The starting design is an antibody Fv set against a bacterial MazG-like NTP pyrophosphohydrolase domain.

Target sequence: MTGNEYQVLAMRTCSITEDPEAKLRHGVFGLASEAGEVSGIFQKVYQGHELDIDHVVKECGDCLWMIAEILDTLDIELEECMEMNISKLKARYPDGFEPEKSLHRKVGDV

Starting design: VH: QVQLQQSGPELVRPGVSVKISCKGSGYSLFLTRTHWVKQSHAESLEWIGVIFPLRGYINYNQKFKDKATMTVDISSSTAYLELARLTSEDSAIYYCARIASSGRGFDYWGQGTLVTVSS VL: DIVMTQTPKFLLVSAGDKVTITCKASQSIDKYMTWYQQKPGQSPKLLIYYSSYRYAGVPDRFTGSGYGTDFTFTISTVQAEDLAVYFCQQNYQKPLTFGGGTKVEIK

Here is the predicted structure of the unmutated complex.
Amino acid sequence: MTGNEYQVLAMRTCSITEDPEAKLRHGVFGLASEAGEVSGIFQKVYQGHELDIDHVVKECGDCLWMIAEILDTLDIELEECMEMNISKLKARYPDGFEPEKSLHRKVGDV
Amino acid sequence: QVQLQQSGPELVRPGVSVKISCKGSGYSLFLTRTHWVKQSHAESLEWIGVIFPLRGYINYNQKFKDKATMTVDISSSTAYLELARLTSEDSAIYYCARIASSGRGFDYWGQGTLVTVSS
Amino acid sequence: DIVMTQTPKFLLVSAGDKVTITCKASQSIDKYMTWYQQKPGQSPKLLIYYSSYRYAGVPDRFTGSGYGTDFTFTISTVQAEDLAVYFCQQNYQKPLTFGGGTKVEIK
């Protein structure tokens, strides 16, 4: 499954199909809410509960769904967003993408 | 509730310009890509271009870049297509359309504007 | 530009027949294939997107399939109301391009 295929499938379950302002609000507030659910799982682990990895994965999936909704409303493909982020990371941390040179690379080498 | 309402038919002489309107309701024109499509006859659809106000993005099919100008007026929720230096080959039905959520199809179309260029 | 070669250009069928329309792209468009129906005097209507997904309210007799360059659109049991021109369209890259259309008539 590709990121763009995921986005298409995820948006089939979106009930807000005709009002992009409502859809954008739903995605933005939904992302914050789902991120809070992830935090809550780890709050319970700090309180002595066992870590439920399947629950973490499911809530991270809900975050991805909300990100896909935001991007879909803005007419941005998920893979486009991912590629923009990778390009930013390559510019900031070039040694992370060139392992044979990472020990010799100095800060400030553009 | 989503509707795209286009301006009425145009009968014009060669060499003049025409400006077609497309009023969108039930959605945000600012947050939506608006496309324009030319239909010269029943089996001929050609994509003219797309305008996306949020990103300030305009893309023309190269075939139409010297013919067509797309603009929007956000305050009136109206998109415009201006066709310049009209010839008989520009006689067609012109549609505005918007992109469907995910999967990238045109889910709503205007009713079309017939442009007839006569000598 | 991606050329969409749509066949056949014309079909004369009886009610109840199966209709099959094919669309070939000049290069891969992944699954970014869309199918439209245009009835006489009307604007095009979205039927199928992303190769195989029916748009909301589209009857299940309309189906699509394909990946890459070869795509198929099917009406399993054609009805009199399906008299229309059908178009394929790629939305993989700009400029967006349409097939030449298939006129379906019912005898």
């Amino acid at each position: 499954m590709t990121g763009n295929e995921y986005q298409v499938l995820a948006m089939r379950t979106c009930s807000i199909t005709e009002d992009p302002e409502a859809k954008l609000r739903h995605g933005v507030f939904g992302l914050a809410s789902e991120a809070g659910e992830v935090s809550g799982i780890f709050q319970k682990v700090y309180q002595g509960h066992e870590l439920d990895i399947d629950h973490v994965v499911k809530e991270c999936g809900d975050c991805l769904w909300m990100i896909a909704e935001i991007l879909d409303t803005l007419d941005i493909e998920l893979e486009e967003c991912m590629e923009m982020n990778i390009s930013k990371l390559k510019a900031r941390y070039p040694d992370g993408f060139e392992p044979e040179k990472s020990l010799h690379r100095k800060v400030g080498d553009v | 509730q989503v509707q795209l309402q286009q301006s009425g038919p145009e009968l014009v002489r060669p060499g003049v310009s025409v400006k077609i309107s497309c009023k969108g309701s039930g959605y945000s024109l600012f947050l939506t890509r608006t496309h324009w499509v030319k239909q010269s006859h029943a089996e001929s659809l050609e994509w003219i271009g797309v305008i996306f106000p949020l990103r300030g993005y305009i893309n023309y099919n190269q075939k139409f870049k010297d013919k067509a100008t797309m603009t929007v007026d956000i305050s009136s929720s109206t998109a415009y297509l201006e066709l310049a230096r009209l010839t008989s080959e520009d006689s067609a039905i012109y549609y505005c359309a918007r992109i469907a959520s995910s999967g990238r199809g045109f889910d709503y179309w205007g009713q079309g504007t017939l442009v007839t260029v006569s000598s | 530009d991606i050329v969409m070669t749509q066949t056949p250009k014309f079909l004369l069928v009886s009610a109840g027949d199966k209709v099959t329309i094919t669309c070939k792209a000049s290069q891969s468009i992944d699954k970014y294939m869309t199918w439209y129906q245009q009835k006489p005097g009307q604007s095009p209507k979205l039927l199928i997107y992303y190769s195989s997904y029916r748009y909301a309210g589209v009857p299940d007799r309309f189906t699509g399939s394909g990946y890459g360059t070869d795509f198929t659109f099917t009406i399993s049991t054609v009805q009199a109301e399906d008299l229309a021109v059908y178009f394929c369209q790629q939305n993989y890259q700009k400029p967006l391009t349409f097939g030449g259309g298939t006129k379906v008539e019912i005898k």

Numbering runs sequentially along each chain. Antibody residues are labelled heavy or light, and the rest belong to the target. However plausible they look, the structures and binding effects here are computed, not measured.

The light chain lies along the target's first helix, with light Y50 and Y53 over V8 and light K31 paired with E5. Heavy CDR-H1 covers P20 and E21, heavy R33 and F52 meet D75, and CDR-H3 hydrogen-bonds to E18 and D72.

## Trial 1: heavy Y27I, light Y49M

With heavy Y27I and light Y49M, the design is expected to be a much weaker binder. Heavy Y27, in CDR-H1, only grazes E18 and P20, while framework residue light Y49 hydrogen-bonds to R12. Methionine cannot replace that hydroxyl, but the variant has no reliable placement, and either substitution could be responsible.

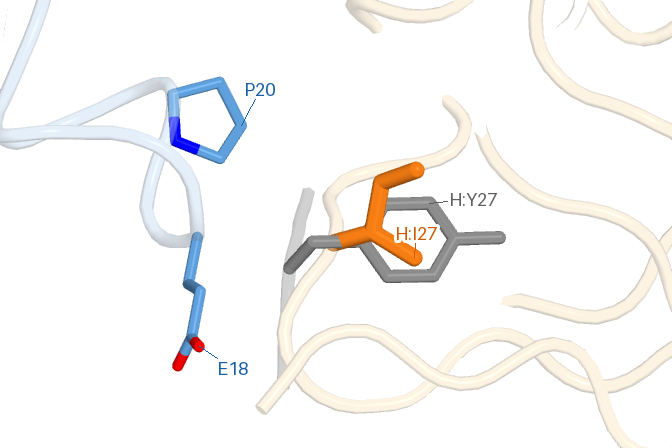
Heavy Y27I near target E18 and P20, with the old side chain gray, the new one orange and target residues blue. Here and below, any dashes link polar atoms that lie close in one sampled model; some don't hold up in repeat predictions, and the text doesn't count them.

## Trial 2: heavy R98P, heavy S101T

Heavy R98P and S101T, both in CDR-H3, make the modelled interface deteriorate. Heavy R98 brushes T17 and E18, and heavy S101 hydrogen-bonds to D72. Threonine keeps a hydroxyl, whereas proline constrains the backbone and might distort the loop, though the pose is too uncertain to tell.

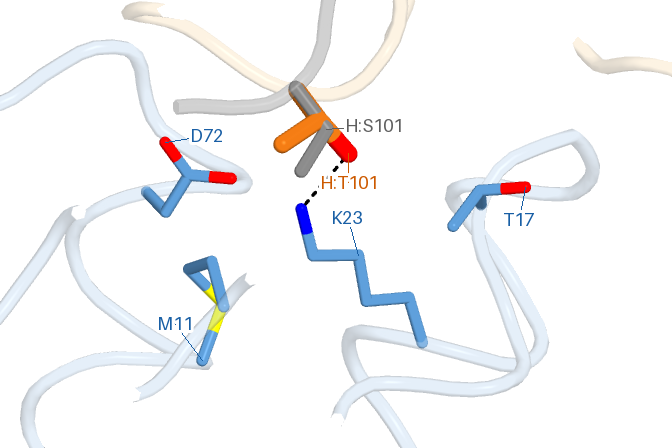
Heavy S101T with target M11, T17, K23 and D72.

## Trial 3: heavy S101R

Heavy S101R alone is expected to give a weaker binder. Arginine could in principle turn serine's hydrogen bond with D72 into a salt bridge, but no dependable pose emerges. A long cation may be unwelcome so close to the target's R12 and K23.

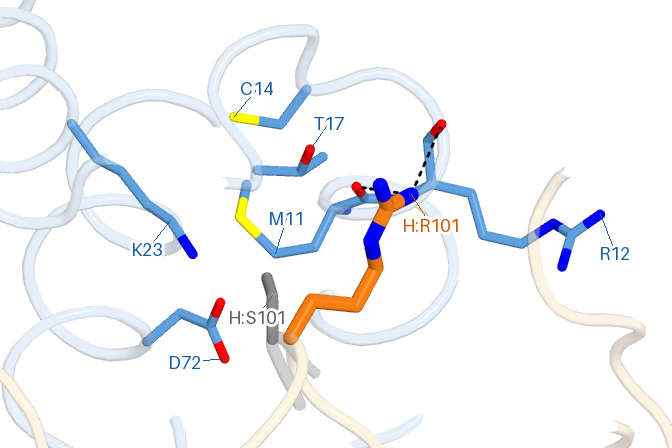
Heavy S101R among target M11, R12, C14, K23 and D72.

## Trial 4: heavy S28E, light Y53S

When heavy S28E joins light Y53S, the modelled interface deteriorates sharply. Heavy S28 rests against E21, where glutamate would bring like charges together. In CDR-L2, light Y53 covers V8, L9 and R12, a surface too broad for serine. Both are plausible costs, but the variant's position is unresolved.

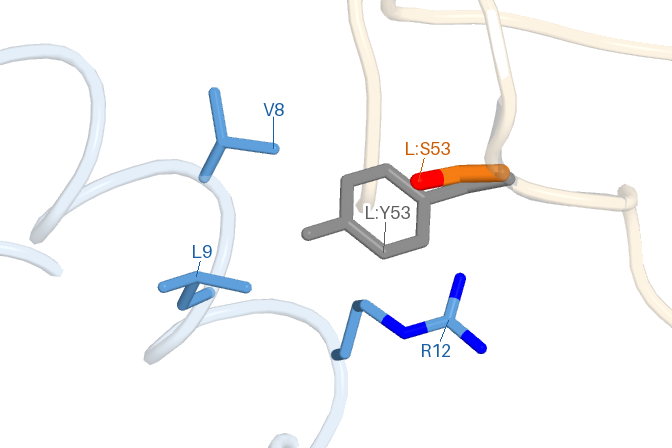
Light Y53S laid onto the earlier pose, beside target V8, L9 and R12.

## Trial 5: heavy R55K, heavy Y108I

Heavy R55K with heavy Y108I leaves the modelled interface about as good as before. In CDR-H2, arginine skims the region around D75, and lysine hydrogen-bonds to that residue's backbone. Isoleucine gives up the CDR-H3 tyrosine's packing and hydrogen bond with E18, while heavy S28 gains a bond to E21. These changes may cancel.

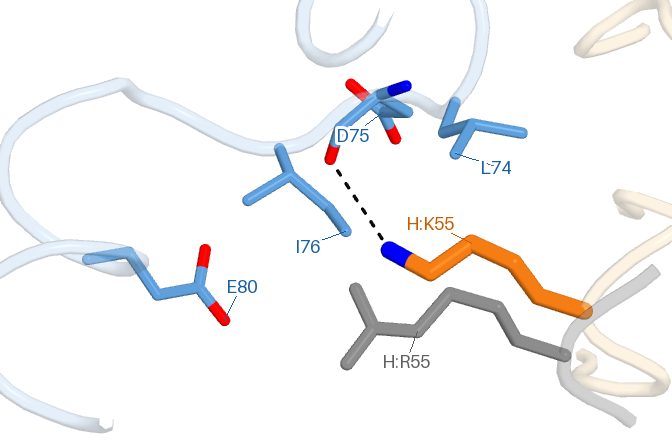
Heavy R55K near target L74, D75, I76 and E80.

## Trial 6: heavy S102A, heavy Y108D

The design carrying heavy S102A and Y108D is expected to bind about as well as the running best. Heavy 102 bonds to D72 through its backbone, so alanine serves too. Aspartate loses the tyrosine's hold on E18, again suggesting that this contact is dispensable.

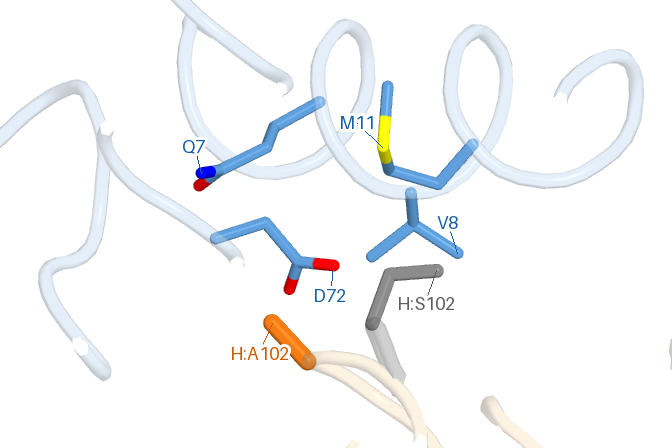
Heavy S102A with target Q7, V8, M11 and D72.

## Trial 7: heavy R104K

Heavy R104K makes no real difference to the modelled interface. This CDR-H3 arginine has no persistent partner, and lysine keeps the charge while merely brushing M11 and T17. The starting design remains the running best.

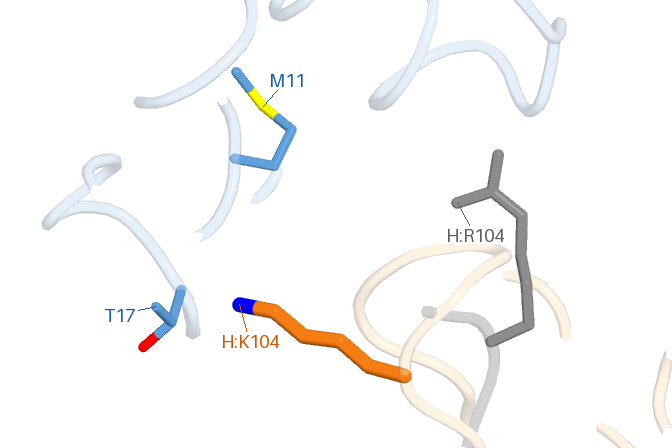
Heavy R104K near target M11 and T17, with the old binder laid onto the new pose.

## Trial 8: heavy G26D, light Y49K

A far weaker binder is expected from heavy G26D and light Y49K. Heavy G26 lies at the edge of E18 and light Y49 bonds to R12, so each substitution puts a charge beside a like charge. Repulsion is a reasonable guess, but no clear pose supports it, and the earlier pair with uncharged light M49 also fares badly.

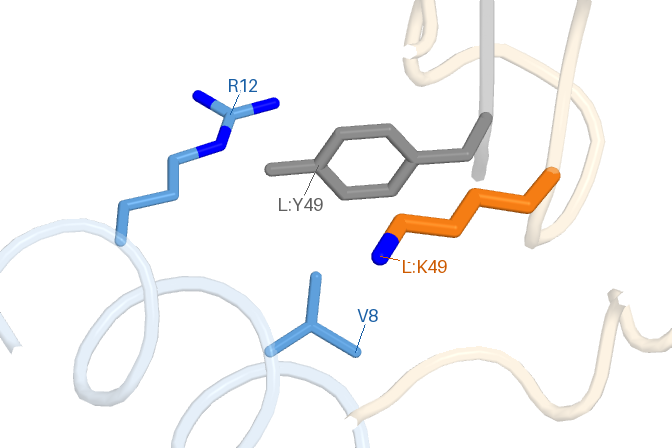
Light Y49K beside target V8 and R12.

## Trial 9: heavy L31W, heavy S101I

With heavy L31W and S101I, the modelled interface holds level. In CDR-H1, tryptophan keeps leucine's packing on P20 and E21, reaches L24 and hydrogen-bonds to E21. Isoleucine trades the D72 bond for contact with M11 and C14. The added packing may be offset, since heavy S28 also leaves E21 and light Y49 loses its bond to R12.

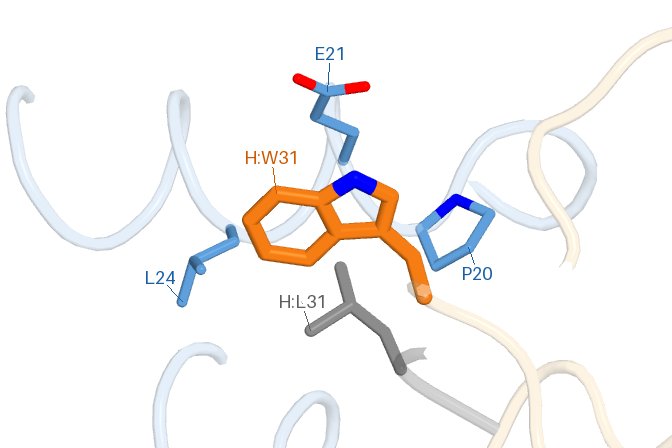
Heavy L31W with target P20, E21 and L24.

## Trial 10: heavy S28H, light Y50E

The modelled interface deteriorates badly with heavy S28H and light Y50E. Histidine adds bulk where serine meets E21. In CDR-L2, glutamate removes a ring lying on E5 and V8 and puts one acid beside another. That looks unfavorable, but the pose is uncertain and neither substitution is tested alone.

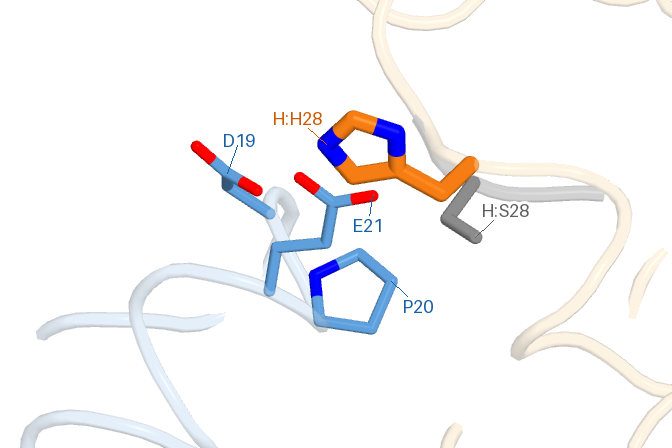
Heavy S28H laid onto the earlier pose, near target D19, P20 and E21.

## Trial 11: heavy G26L, heavy R104D

Heavy G26L plus R104D is expected to make a weaker binder. Neither original residue grips the target and the variant cannot be placed reliably, so contacts do not explain this. Glycine may matter for loop shape, or aspartate may suit the acidic surface around D72 poorly.

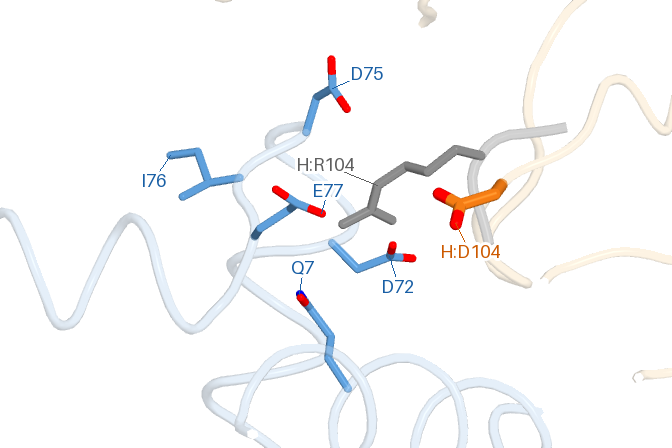
Heavy R104D with target Q7, D72, D75 and E77.

## Trial 12: heavy S101H

With heavy S101H, the modelled interface improves. Histidine gives up serine's bond to D72 but nestles among M11, C14, T17 and K23, hydrogen-bonding to K23 and the C14 backbone. A compact ring that both donates and accepts hydrogen bonds seems well matched to this partly polar pocket.

Elsewhere, heavy Y27 and S28 engage D19, the latter leaving E21. Heavy Y108 shifts its bond from E18 to T17, and light K31 loses its salt bridge with E5. This design becomes the running best.

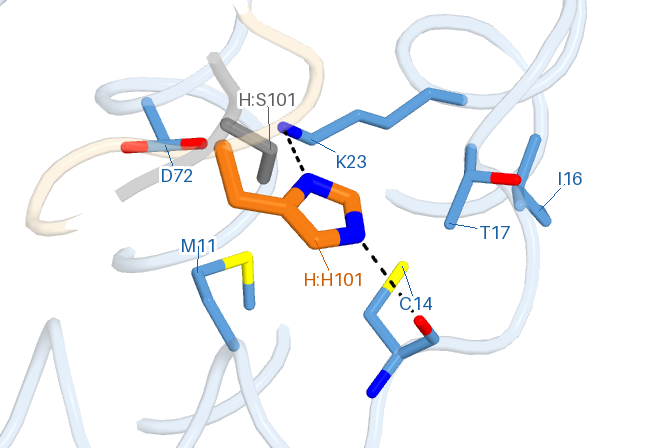
Heavy S101H among target M11, C14, T17, K23 and D72.

## Trial 13: light Y32V

Light Y32V leaves the modelled interface essentially unchanged. This CDR-L1 tyrosine initially hydrogen-bonds to N4 and E77, but in the running best it only grazes them. Valine makes no lasting contact, and there is apparently little left to lose.

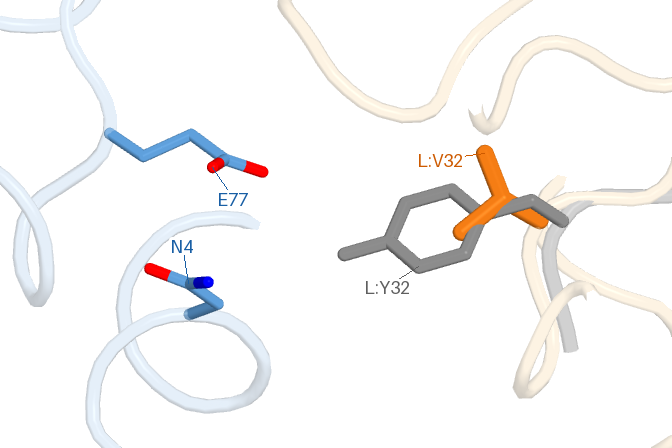
Light Y32V near target N4 and E77.

## Trial 14: heavy R55I

Heavy R55I is expected to yield a much weaker binder. In the running best, this arginine hydrogen-bonds to the backbone of L74 and D75, at the end of a helix. Isoleucine cannot do that, and the variant finds no trustworthy pose. Since lysine is tolerated in an earlier pair, the position probably needs a long, positive hydrogen-bond donor.

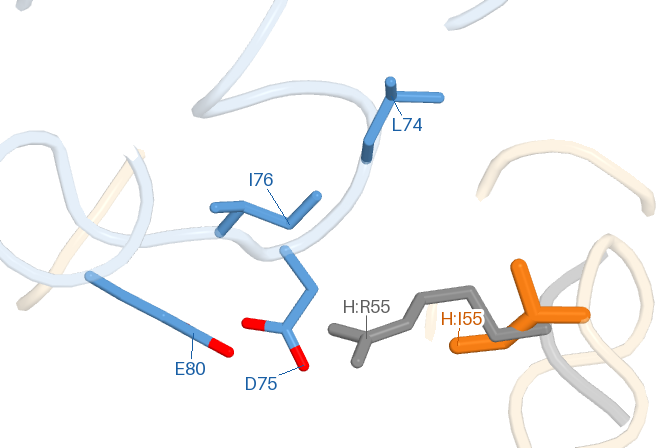
Heavy R55I laid onto the earlier pose, beside target L74, D75, I76 and E80.

## Trial 15: heavy F52Y, heavy G103W

After heavy F52Y and G103W, the modelled interface deteriorates severely. Heavy F52, in CDR-H2, lies against L74 and D75, while heavy G103, in CDR-H3, just reaches V8. An added hydroxyl or a bulky indole could crowd these sites, but the unsettled pose cannot distinguish them.

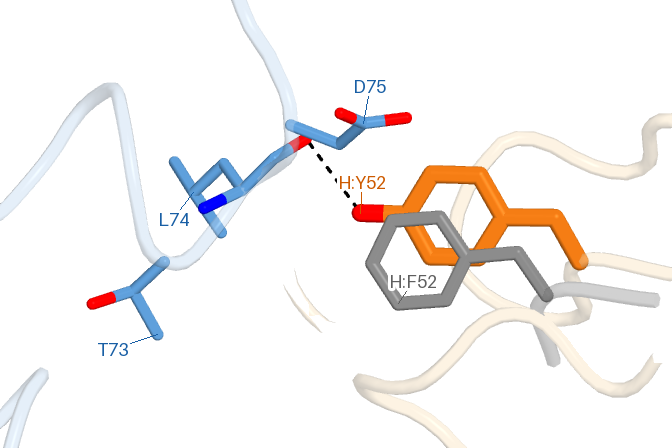
Heavy F52Y with target T73, L74 and D75.

## Trial 16: heavy H101M

Heavy H101M is expected to be a weaker binder than the running best. Methionine keeps only the M11 packing and loses histidine's hydrogen bonds. CDR-H1 lets go of D19 and heavy R33 loses its bond to the D72 backbone, while restored bonds to R12, E18 and E77 do not compensate. Hydrophobic bulk alone seems insufficient in this pocket.

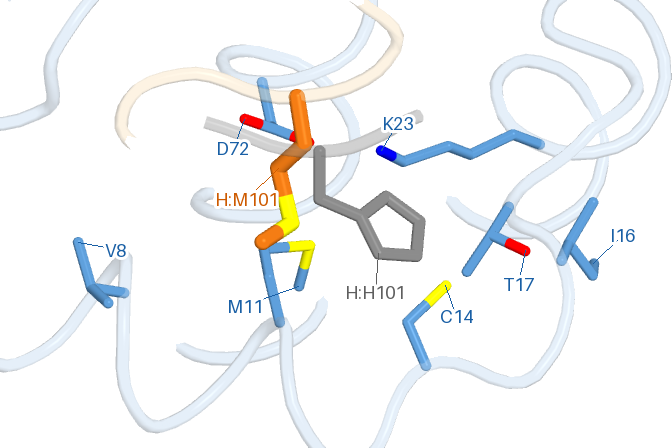
Heavy H101M among target M11, C14, T17 and K23.

## Trial 17: heavy L31F, light Y53L

Together, heavy L31F and light Y53L give what is expected to be a stronger binder. Phenylalanine extends leucine's packing on P20 and E21 to L24, plausibly covering more nonpolar surface. Light L53 retains contact with R12 but drops L9. Light K31 and Y50 re-engage E5, while heavy Y27 and S28 release D19. The credit cannot be divided, and both substitutions enter the running best.

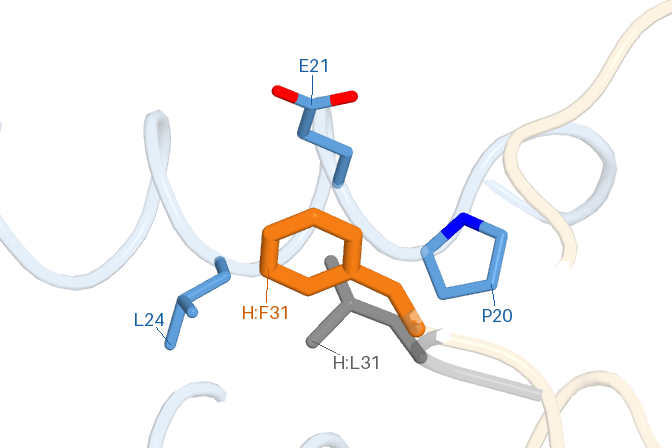
Heavy L31F with target P20, E21 and L24.

## Trial 18: heavy T32A, heavy R33K

Heavy T32A and R33K, neighbors in CDR-H1, improve the modelled interface. Alanine skims P20 just as threonine does. Lysine keeps arginine's packing and salt bridge with D75 but loses its bond to the D72 backbone. Heavy Y27 settles onto P20, and heavy R98 loses a bond to the T17 backbone. These contacts do not clearly explain the gain. Both substitutions are carried forward.

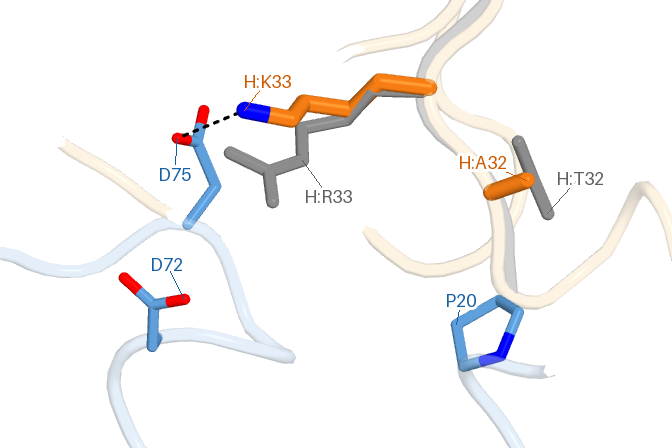
Heavy R33K and T32A with target P20, D72 and D75.

## The final design

The best design overall combines heavy L31F, T32A, R33K and S101H with light Y53L. It is expected to be a much stronger binder than the start, and its interface is predicted with confidence.

Final design: VH: QVQLQQSGPELVRPGVSVKISCKGSGYSLFFAKTHWVKQSHAESLEWIGVIFPLRGYINYNQKFKDKATMTVDISSSTAYLELARLTSEDSAIYYCARIAHSGRGFDYWGQGTLVTVSS VL: DIVMTQTPKFLLVSAGDKVTITCKASQSIDKYMTWYQQKPGQSPKLLIYYSSLRYAGVPDRFTGSGYGTDFTFTISTVQAEDLAVYFCQQNYQKPLTFGGGTKVEIK

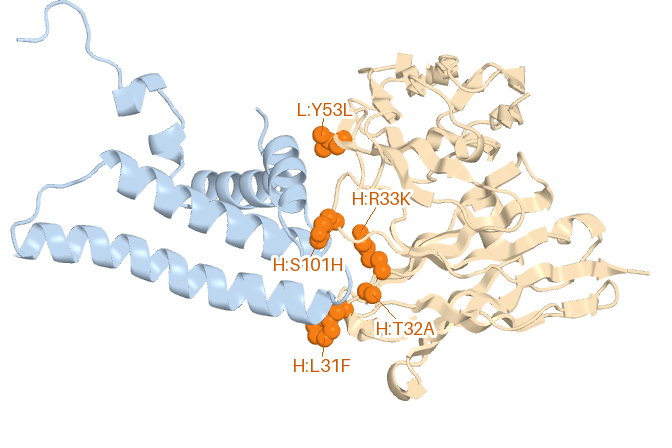
The whole final complex, with the target pale blue, the binder pale orange and side chains that differ from the start as orange spheres.

## What this target wants

The predictions favor histidine at heavy 101, packing and hydrogen-bonding in the pocket formed by M11, C14, T17 and K23, with the backbone of heavy 102 holding D72. They also favor long, positive side chains at heavy 33 and 55, facing D75 and the adjacent backbone. These two sites have the clearest support, from single substitutions at heavy 101 and 55.

Around them, the best model places aromatic rings at heavy 31 over P20, E21 and L24, at heavy 52 on L74 and D75, and at light 50 on E5 and V8. Leucine at light 53 covers R12, and light K31 pairs with E5. Heavy 108 and light 32 appear more forgiving.

The predictions disfavor arginine or methionine in place of histidine at heavy 101, and isoleucine at heavy 55. More tentatively, because the evidence comes from paired substitutions, they argue against placing acids beside E5, E18 or E21, replacing heavy G26 or light Y49, and shrinking light 53 to serine.